# Side-chain swaps in an antibody against a Roadblock/LAMTOR2 domain

An arginine on a strand of the target, a Roadblock/LAMTOR2 domain-containing protein, meets the backbone of CDR-H3 in the starting antibody Fv. Around it lie hydrophobic strand residues, acidic loops and a charged helix.

Target sequence: MQETLDALREIPHVISVEFLDKENNNTGLSFQQLSALLNKKSRLTLIGNEGCAVFFENKSSIFLVRTEANVNLGAIDLLIDSLKKRA

Starting Fv: VH: QVQLVQSGAEVKKPGASVKVSCKASGYTLTDHPMHWVRQAPGQGLEWMGRIDPFDGYTKYAPRLQDRVTMTRDTSTSTVYMELSSLRSEDTAVYYCAREEFDGLFGYIPLAYWGQGTTVTVSS VL: DVVMTQSPLSLPVTLGQPASISCKSSQSRLHSNGNNYFNWFQQRPGQSPRRLIYKASNLASGVPDRFSGSGSGTDFTLKISRVEAEDVGVYYCMQSFGNLFTFGQGTRLEIK

Computed backbone of the complex, before any changes:
Amino acid sequence: MQETLDALREIPHVISVEFLDKENNNTGLSFQQLSALLNKKSRLTLIGNEGCAVFFENKSSIFLVRTEANVNLGAIDLLIDSLKKRA
Amino acid sequence: QVQLVQSGAEVKKPGASVKVSCKASGYTLTDHPMHWVRQAPGQGLEWMGRIDPFDGYTKYAPRLQDRVTMTRDTSTSTVYMELSSLRSEDTAVYYCAREEFDGLFGYIPLAYWGQGTTVTVSS
Amino acid sequence: DVVMTQSPLSLPVTLGQPASISCKSSQSRLHSNGNNYFNWFQQRPGQSPRRLIYKASNLASGVPDRFSGSGSGTDFTLKISRVEAEDVGVYYCMQSFGNLFTFGQGTRLEIK
């Protein structure tokens, strides 16, 4: 887990890797809404004009990767998918 | 209301270390990275690095990475910056600053600032 | 190393007149989306810095609309449409490319 979080932070154009608080977050979606949208999927990726937001779940926790434009989403996907295989 | 309250002024000799604290209130410390920025007398701002308080991940300015250490204590909602092997050039006001997001994609680096901590290194 | 160069370094302005501050990045190899990495801060005398502008042109919350930012690539400008007494201070540009923050030298704005 920690190795994956550190590796995500090293990808160019990644701004932050965040642990989402169940009670307070600034995403506009509650923890319950995010959990339902993920629904055992690997990740939820939102793409805006100025960057990306990638949500993923691990052991009942939800994490958020925020990025600027031109991030390598494939590299992010590979790292997140590696968590699922190691579980 | 987000507030960042820093520890008091310090006077140090060359070769010593200093550890400055920044206590966060008005939000959960682990939700946002904290940055440190310093300002030598009569000079501009210099970014020193950041810490992600939820797991302690750090990234430092390359020029300082051999001397700077950032840590946190989540139980007291406090981050720390320690600078070792002090030189007279390290005399500065040291600020903690927190980033902010305006919605999902609006990144505002260094949106909230502490009051500053004066560190004087006298030879 | 990235160097952010501001001009002018000293800017005396008459109250009510416009002001303009330029900032240039030394990294000519930056991507065309350099605006995403560009920010402006204000530091009033005796105070901590405060946010003004992010992503080159986005006004931070609580900043008066007489402030504006523009530019692209490596050349950026901060403008104040009508200078007020409270605008006295030092203005810094900053780039955040690669999650490394580099400030310009600062521009001191004074009322003449």
């Amino acid at each position: 887990m920690q190795e994956t979080l550190d590796a995500l932070r090293e990808i160019p154009h990644v701004i932050s890797v965040e642990f989402l608080d169940k009670e307070n977050n600034n995403t506009g979606l509650s923890f319950q809404q995010l959990s339902a949208l993920l629904n055992k999927k690997s990740r939820l990726t939102l793409i805006g004009n100025e960057g990306c937001a990638v949500f993923f779940e691990n052991k009942s926790s939800i994490f958020l990767v925020r990025t600027e434009a031109n991030v390598n989403l494939g590299a992010i996907d590979l790292l997140i998918d590696s968590l699922k295989k190691r579980a | 209301q987000v507030q960042l309250v820093q520890s008091g002024a310090e006077v140090k000799k060359p070769g010593a270390s200093v550890k400055v604290s920044c206590k966060a209130s008005g939000y959960t410390l682990t939700d946002h990275p904290m940055h440190w920025v310093r300002q030598a007398p009569g000079q501009g701002l210099e970014w020193m690095g950041r810490i992600d308080p939820f797991d302690g991940y750090t990234k430092y300015a390359p020029r300082l990475q051999d001397r700077v250490t950032m840590t946190r204590d989540t139980s007291t909602s406090t981050v720390y910056m320690e600078l070792s092997s002090l030189r007279s050039e390290d005399t500065a006001v040291y600020y903690c600053a927190r980033e902010e997001f305006d919605g999902l994609f609006g990144y505002i680096p260094l949106a909230y600032w502490g009051q500053g901590t004066t560190v004087t290194v006298s030879s | 190393d990235v160097v952010m160069t501001q001009s002018p370094l000293s800017l005396p302005v008459t109250l009510g007149q416009p002001a303009s501050i330029s900032c240039k990045s030394s990294q000519s190899r930056l991507h065309s989306n350099g605006n995403n990495y560009f920010n402006w801060f204000q530091q009033r005398p005796g105070q901590s810095p405060r946010r003004l502008i992010y992503k080159a042109s986005n006004l931070a919350s609580g900043v008066p609309d007489r402030f504006s930012g523009s530019g692209s690539g490596t050349d950026f400008t901060l403008k104040i449409s009508r200078v007020e007494a409270e605008d006295v201070g030092v203005y810094y540009c900053m780039q955040s490319f690669g999650n490394l923050f580099t400030f310009g030298q600062g521009t001191r704005l004074e009322i003449k």

All structures and binding effects here are computed, not measured. Antibody residues carry the prefix H: (heavy) or L: (light), target residues have none, and numbering is sequential along each chain. Each candidate is made from and compared with the reference, the best design so far, and its swaps are carried forward only where stated.

## The heavy-chain loops over strands and helix

The first candidate carries H:L104R in CDR-H3, where the leucine rests against T27 and A53 and its backbone hydrogen-bonds to R66. The result is predicted to be a far looser binder than the reference. No reliable pose emerges, plausibly because a long, positive side chain suits neither this largely nonpolar patch nor the neighbouring R66.

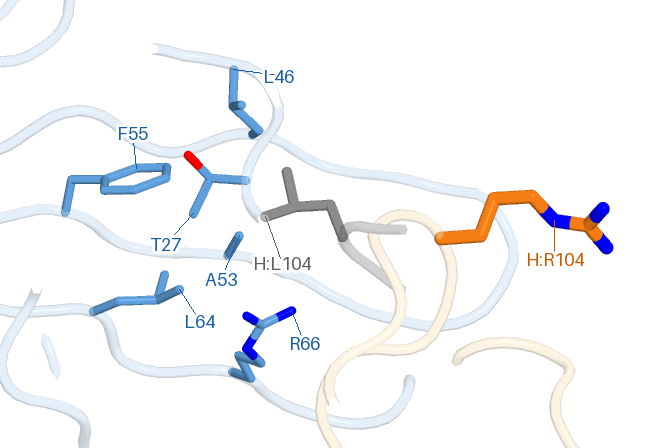
H:L104R overlaid on the reference pose near T27, A53 and R66, with the old side chain gray, the new one orange and target residues blue. Only one of the repeated predictions is pictured each time, with dashes for its possible hydrogen bonds; some don't hold up in repeat predictions, and the text doesn't count them.

In H:D55W + L:N99V, the original CDR-H2 aspartate hydrogen-bonds to Q2 and forms a salt bridge with R9, close to the like-charged D6. The CDR-L3 asparagine bonds to the V14 backbone. Given these swaps, the antibody is expected to bind far worse. Its placement becomes uncertain; lost polar contacts may be responsible, but neither swap is isolated.

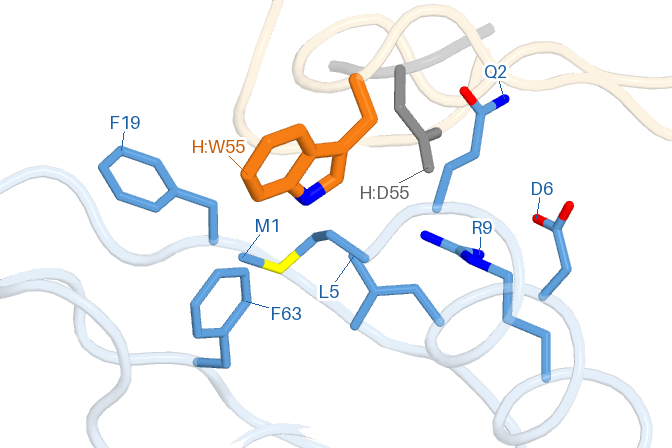
H:D55W beside Q2, D6 and R9.

H:F54E + L:N36P replaces a CDR-H2 phenylalanine lying against L5, R9 and F19, and a CDR-L1 asparagine that grazes E50. Our model estimates that the pair greatly diminishes binding, leaving no dependable pose. A carboxylate may be poorly accommodated beside L5 and F19, and proline may also distort CDR-L1.

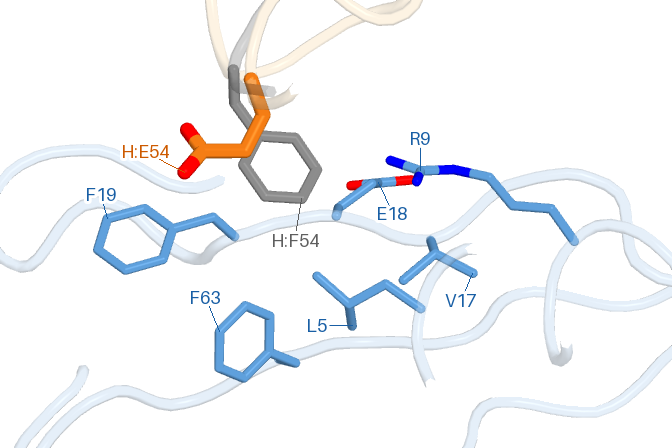
H:F54E overlaid on the reference pose near L5, R9 and F19.

The next candidate is H:H32L + H:G103V + L:N36S. The histidine and asparagine only brush N26 and E50, respectively, while the glycine backbone hydrogen-bonds to R66. Modelled binding is far looser than that of the reference, and the complex is unresolved. Branched valine could crowd CDR-H3 against the target, although the other swaps may contribute.

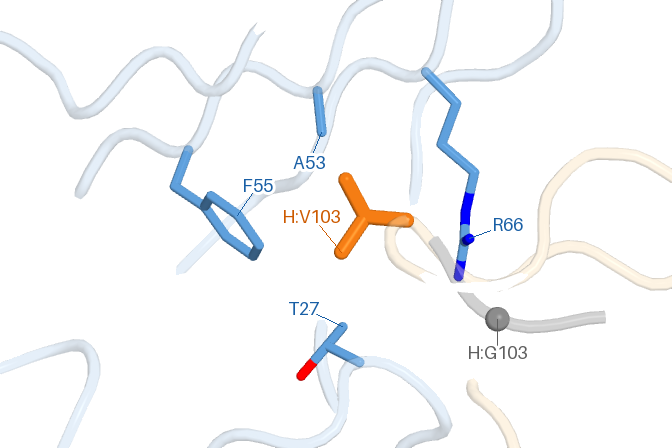
H:G103V overlaid on the reference pose near T27, F55 and R66.

H:G103H changes that same R66-bonded glycine on its own. With histidine here, the antibody is expected to bind far worse. Again no trustworthy pose results, suggesting that the position needs the small size or backbone freedom of glycine.

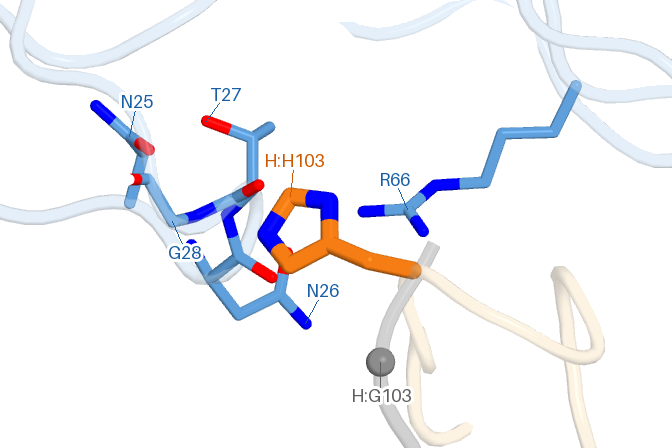
H:G103H overlaid on the reference pose near N26, T27 and R66.

H:T28N alters a CDR-H1 threonine in marginal contact with D21. Our model estimates essentially no change in binding. The asparagine gains a hydrogen bond to D21, but at the rim such a bond probably does little more than replace one with water.

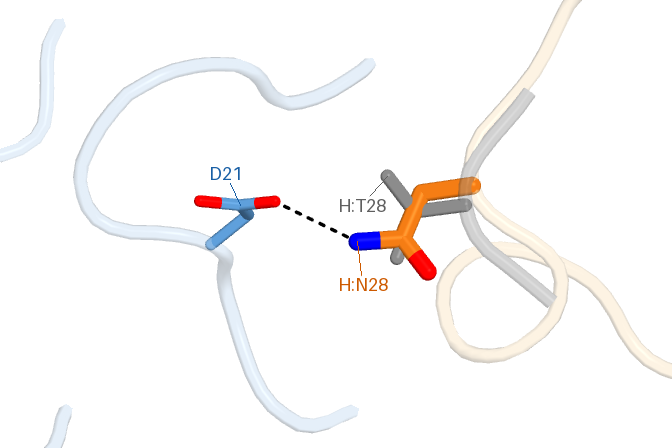
H:T28N beside D21.

H:D31N + H:D52I + H:D55R removes acidic side chains: H:D31 lies near the like-charged D21, while H:D52 and H:D55 both pair with R9, the latter also bonding to Q2. This candidate is predicted to be a looser binder than the reference.

The pose shifts. H:N31 meets E18, H:I52 meets I15 and H:R50 pairs with E68, but H:R55 only skims the target and H:F54 leaves L5 and F19. Removing the acidic partners of R9 probably releases CDR-H2 from the helix.

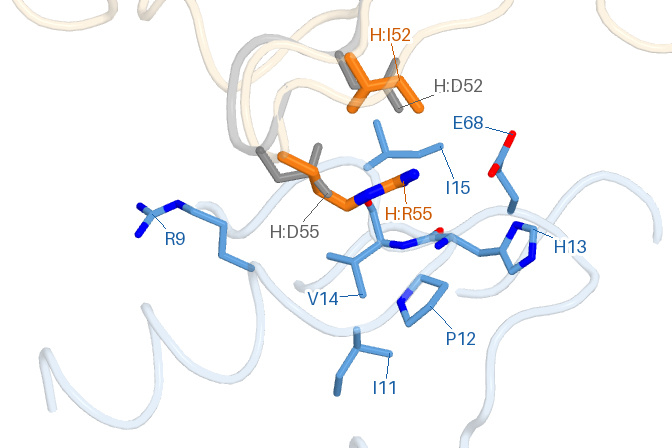
H:D55R and H:D52I near R9, V14 and I15, with the earlier binder overlaid on the new pose.

## The surface around I15 and its flanking arginines

L:S96M replaces a CDR-L3 serine that scarcely reaches E68. Given methionine, the antibody is predicted to bind better, and this candidate becomes the reference. The longer side chain lies against E68, L:Y37 meets I15, and H:R50 hydrogen-bonds to the I15 backbone. Filling this space appears to outweigh lost heavy-chain packing against L5, R9 and L46.

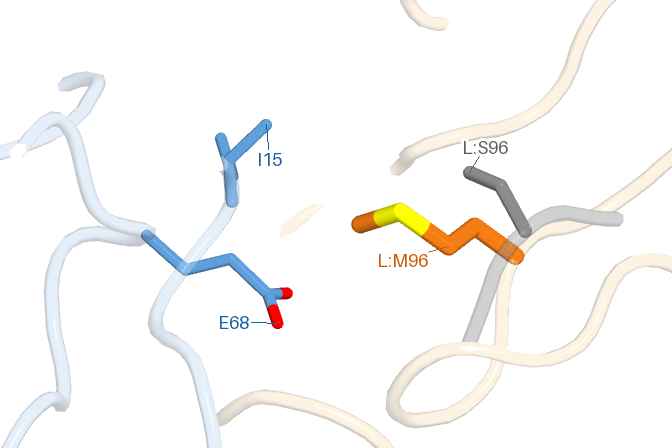
L:S96M beside I15 and E68.

H:Y107A truncates a CDR-H3 tyrosine that covers I15. Our model estimates that this sharply diminishes binding. Alanine hardly reaches I15, and added contacts from H:F101 and H:F105 do not compensate, implying that burial of I15 by the ring matters.

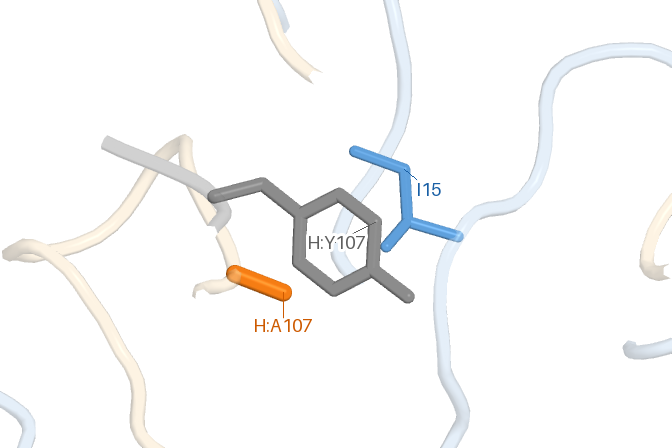
H:Y107A beside I15.

In H:Y57H + H:F101Q, the original tyrosine lies along D6 and R9 and hydrogen-bonds to E10, while the phenylalanine spans I15 and R66. The result is predicted to be a far looser binder. Histidine keeps the helix packing but bonds to D6 instead of E10; glutamine retains R66 but loses I15. Either loss could underlie the decline.

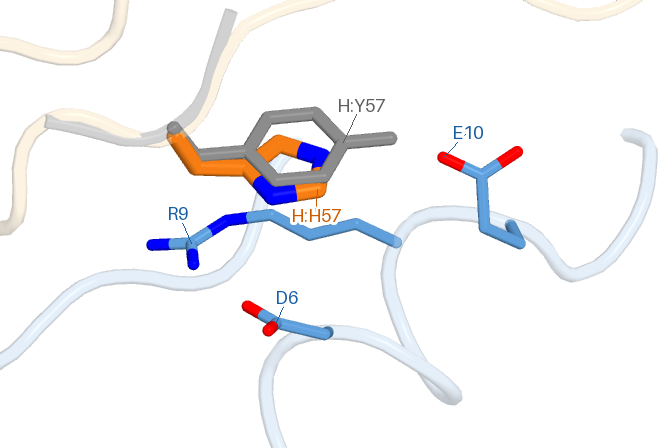
H:Y57H beside D6, R9 and E10.

H:D52E lengthens an aspartate that forms a salt bridge with R9. With glutamate, the antibody is expected to bind about as well as before, so the reference stands. The bridge persists, joined by packing against R9 and S16 and a hydrogen bond to the V17 backbone. Meanwhile L:N99 loses the bond it makes to the R9 backbone in the reference, perhaps offsetting these gains.

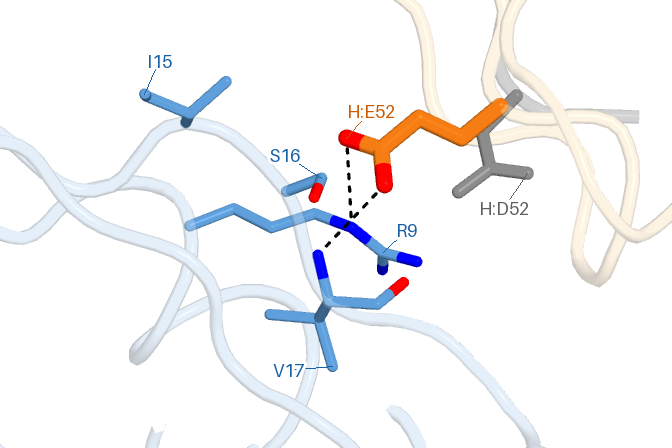
H:D52E beside R9, S16 and V17.

H:F101D + H:G103L replaces the ring over I15 and R66 together with the glycine bonded to R66. Our model estimates greatly diminished binding and gives no reliable pose. This fits the apparent need for glycine at H:103, though aspartate would also be a poor cover for I15.

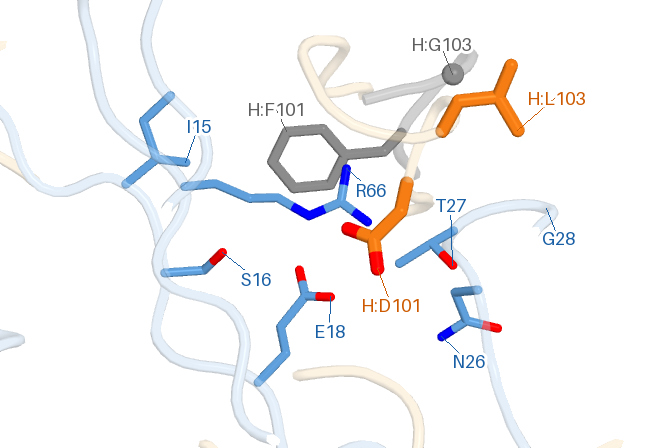
H:F101D and H:G103L near I15, T27 and R66.

## The strand edge and the H13 loop

H:F54Q + H:F101Y + L:G98N changes the ring against F19, the ring over I15 and R66, and a CDR-L3 glycine with no consistent contact. This candidate is predicted to bind about as tightly as the reference. H:Q54 touches F19 and bonds to its backbone, H:Y101 keeps only R66, and L:N98 meets P12 and hydrogen-bonds to H13. New polar contacts may balance reduced hydrophobic burial.

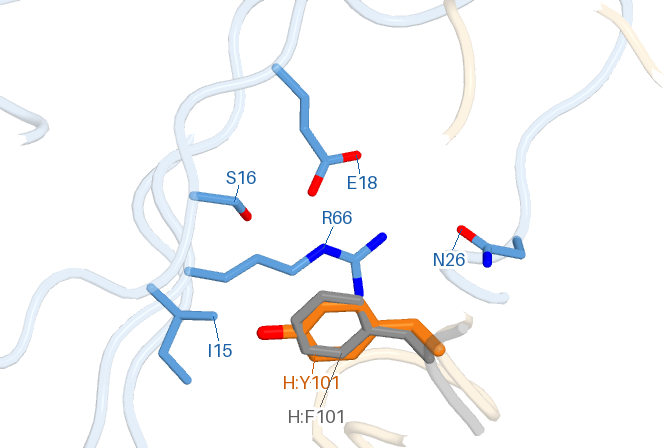
H:F101Y near I15, E18 and R66.

H:D52E + L:G98N + L:N99V combines earlier swaps. In the reference, the aspartate pairs with R9, the glycine has no stable partner and the asparagine bonds to the R9 backbone. Given this combination, the antibody is expected to bind better, and all three swaps enter the reference.

H:E52 keeps the salt bridge and reaches S16 and the V17 backbone, L:N98 bonds to the H13 backbone, and L:V99 lightly touches V14 and I15. Because H:D52E alone is neutral, the predicted gain seems to need one or both CDR-L3 changes.

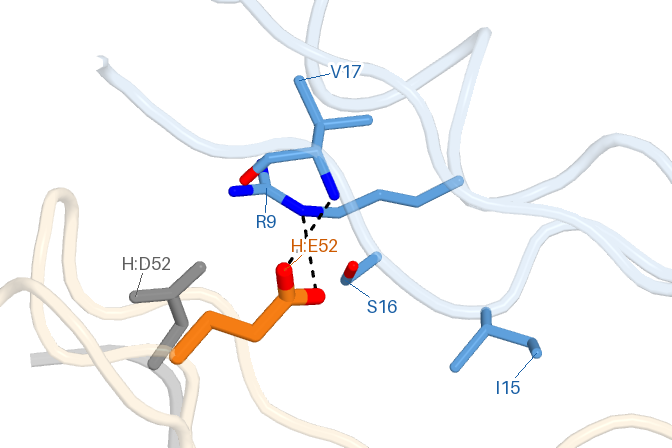
H:D52E among R9, I15, S16 and V17.

H:L29F + H:F54W exchanges a CDR-H1 leucine without persistent target contact and the phenylalanine now resting on F19 and F63. Our model estimates that the pair boosts binding, and it is carried into the reference.

Tryptophan spreads across L5, V17, E18, F19 and F63 and hydrogen-bonds to the V17 backbone. Its broad ring and NH donor appear well matched to a hydrophobic patch bordered by accessible backbone. H:F29 still makes no steady contact, but an indirect contribution cannot be excluded.

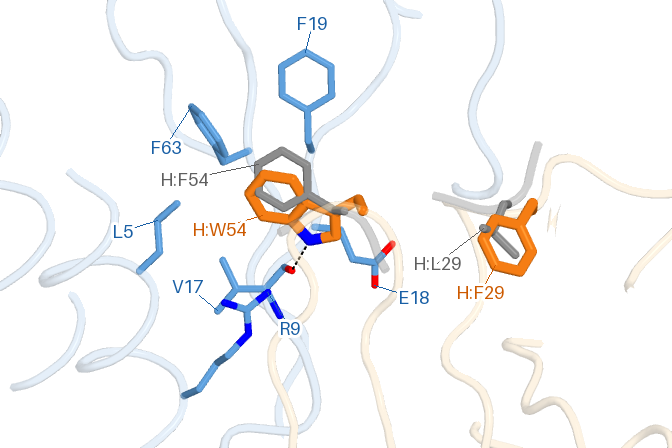
H:F54W and H:L29F, shown with L5, V17, F19 and F63.

## The E50 turn and the rim

In H:L104Q + H:F105L + L:N98M, the original leucine contacts T27, A53 and R66, and the phenylalanine lies over L46, G48 and E50 through A53. The asparagine touches P12 and bonds to the H13 backbone. The result is predicted to be a far looser binder, with no credible pose. A polar residue at H:104 and loss of the flat ring over a glycine-rich surface may unseat CDR-H3, while methionine cannot reproduce the asparagine's side-chain bonding.

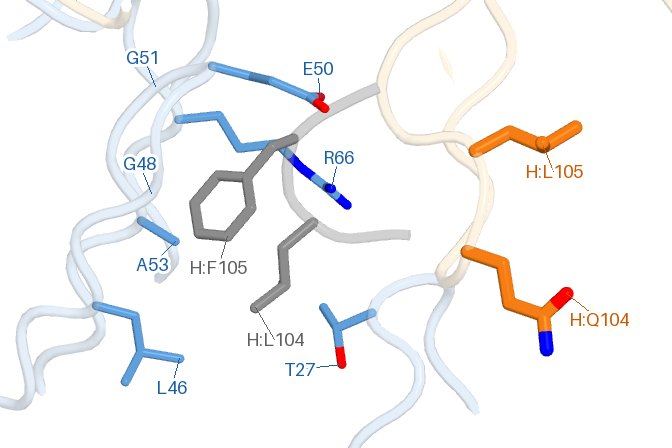
H:F105L and H:L104Q overlaid on the reference pose near T27, L46, G48 and A53.

H:D31R + L:H31N + L:N36A alters an aspartate grazing N24 and N26, a histidine against N70 and an asparagine against E50. With these swaps, the antibody is expected to bind much the same. Arginine forms a salt bridge with D21 and bonds to the N24 backbone, L:N31 largely loses N70, and alanine still touches E50. The new bonds may be too exposed to help, or may be offset at N70.

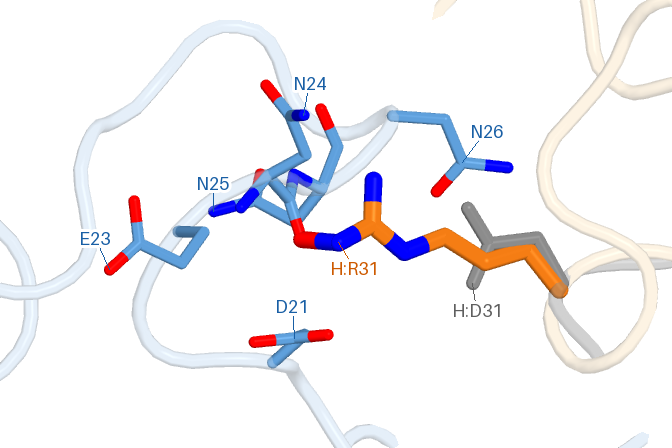
H:D31R beside D21, N24 and N25.

H:T28Q + H:F101V + L:M96N replaces a threonine now bonded to N24, the ring over I15 and R66, and the methionine against I15 and E68. Our model estimates that these swaps diminish binding. Glutamine loses the N24 bond, valine keeps only R66, asparagine scarcely reaches E68, and CDR-L1 loses contacts with E50. Uncovering I15 is a plausible cause, though no swap is isolated.

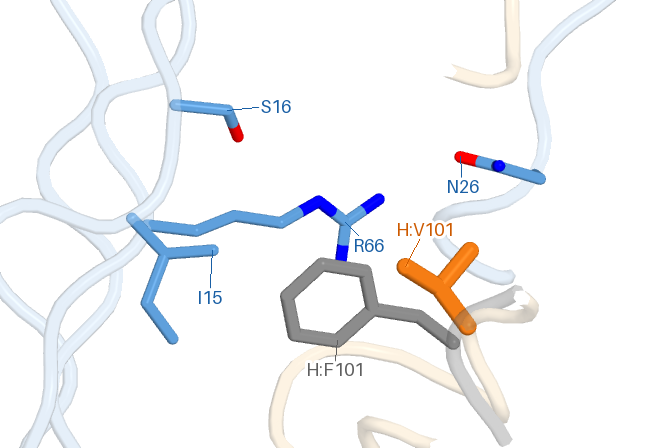
H:F101V near I15 and R66.

## What the target favors

The best design overall carries H:L29F + H:D52E + H:F54W + L:S96M + L:G98N + L:N99V. It is predicted to bind far better than the starting Fv, with a confidently modelled interface.

Final Fv: VH: QVQLVQSGAEVKKPGASVKVSCKASGYTFTDHPMHWVRQAPGQGLEWMGRIEPWDGYTKYAPRLQDRVTMTRDTSTSTVYMELSSLRSEDTAVYYCAREEFDGLFGYIPLAYWGQGTTVTVSS VL: DVVMTQSPLSLPVTLGQPASISCKSSQSRLHSNGNNYFNWFQQRPGQSPRRLIYKASNLASGVPDRFSGSGSGTDFTLKISRVEAEDVGVYYCMQMFNVLFTFGQGTRLEIK

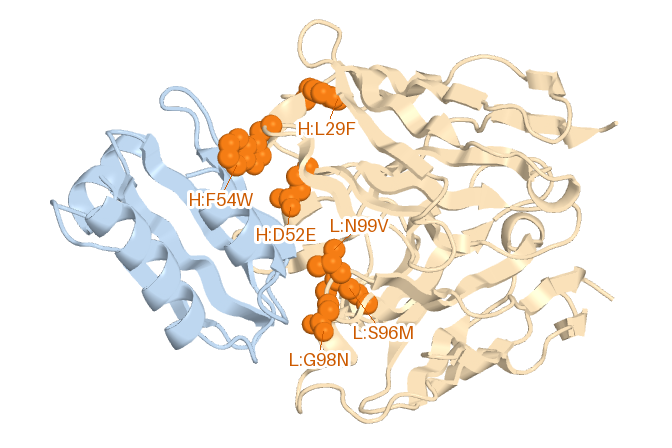
The final complex, with the target pale blue, the antibody pale orange and side chains that differ from the start as orange spheres.

The predictions favor a CDR-H3 with glycine at H:103 and a nonpolar leucine at H:104, both presenting backbone to R66, followed by a flat ring at H:105 over G48 and G51. They also favor enclosing I15 with large side chains. Single swaps support tyrosine at H:107 and methionine at L:96, whereas the evidence for phenylalanine at H:101 and H:105 comes from contacts and combined swaps.

In CDR-H2, the favored arrangement places acids at H:52 and H:55 around R9, tyrosine at H:57 along the helix, and tryptophan at H:54 over V17, F19 and F63. Glutamate at H:52 is favored in company with asparagine at L:98 and valine at L:99.

The predictions argue against bulk at H:103, positive charge at H:104, small or polar replacements for the residues covering I15, and removal of the acids around R9. Extra polar contacts with D21 at the rim bring no evident gain in predicted binding.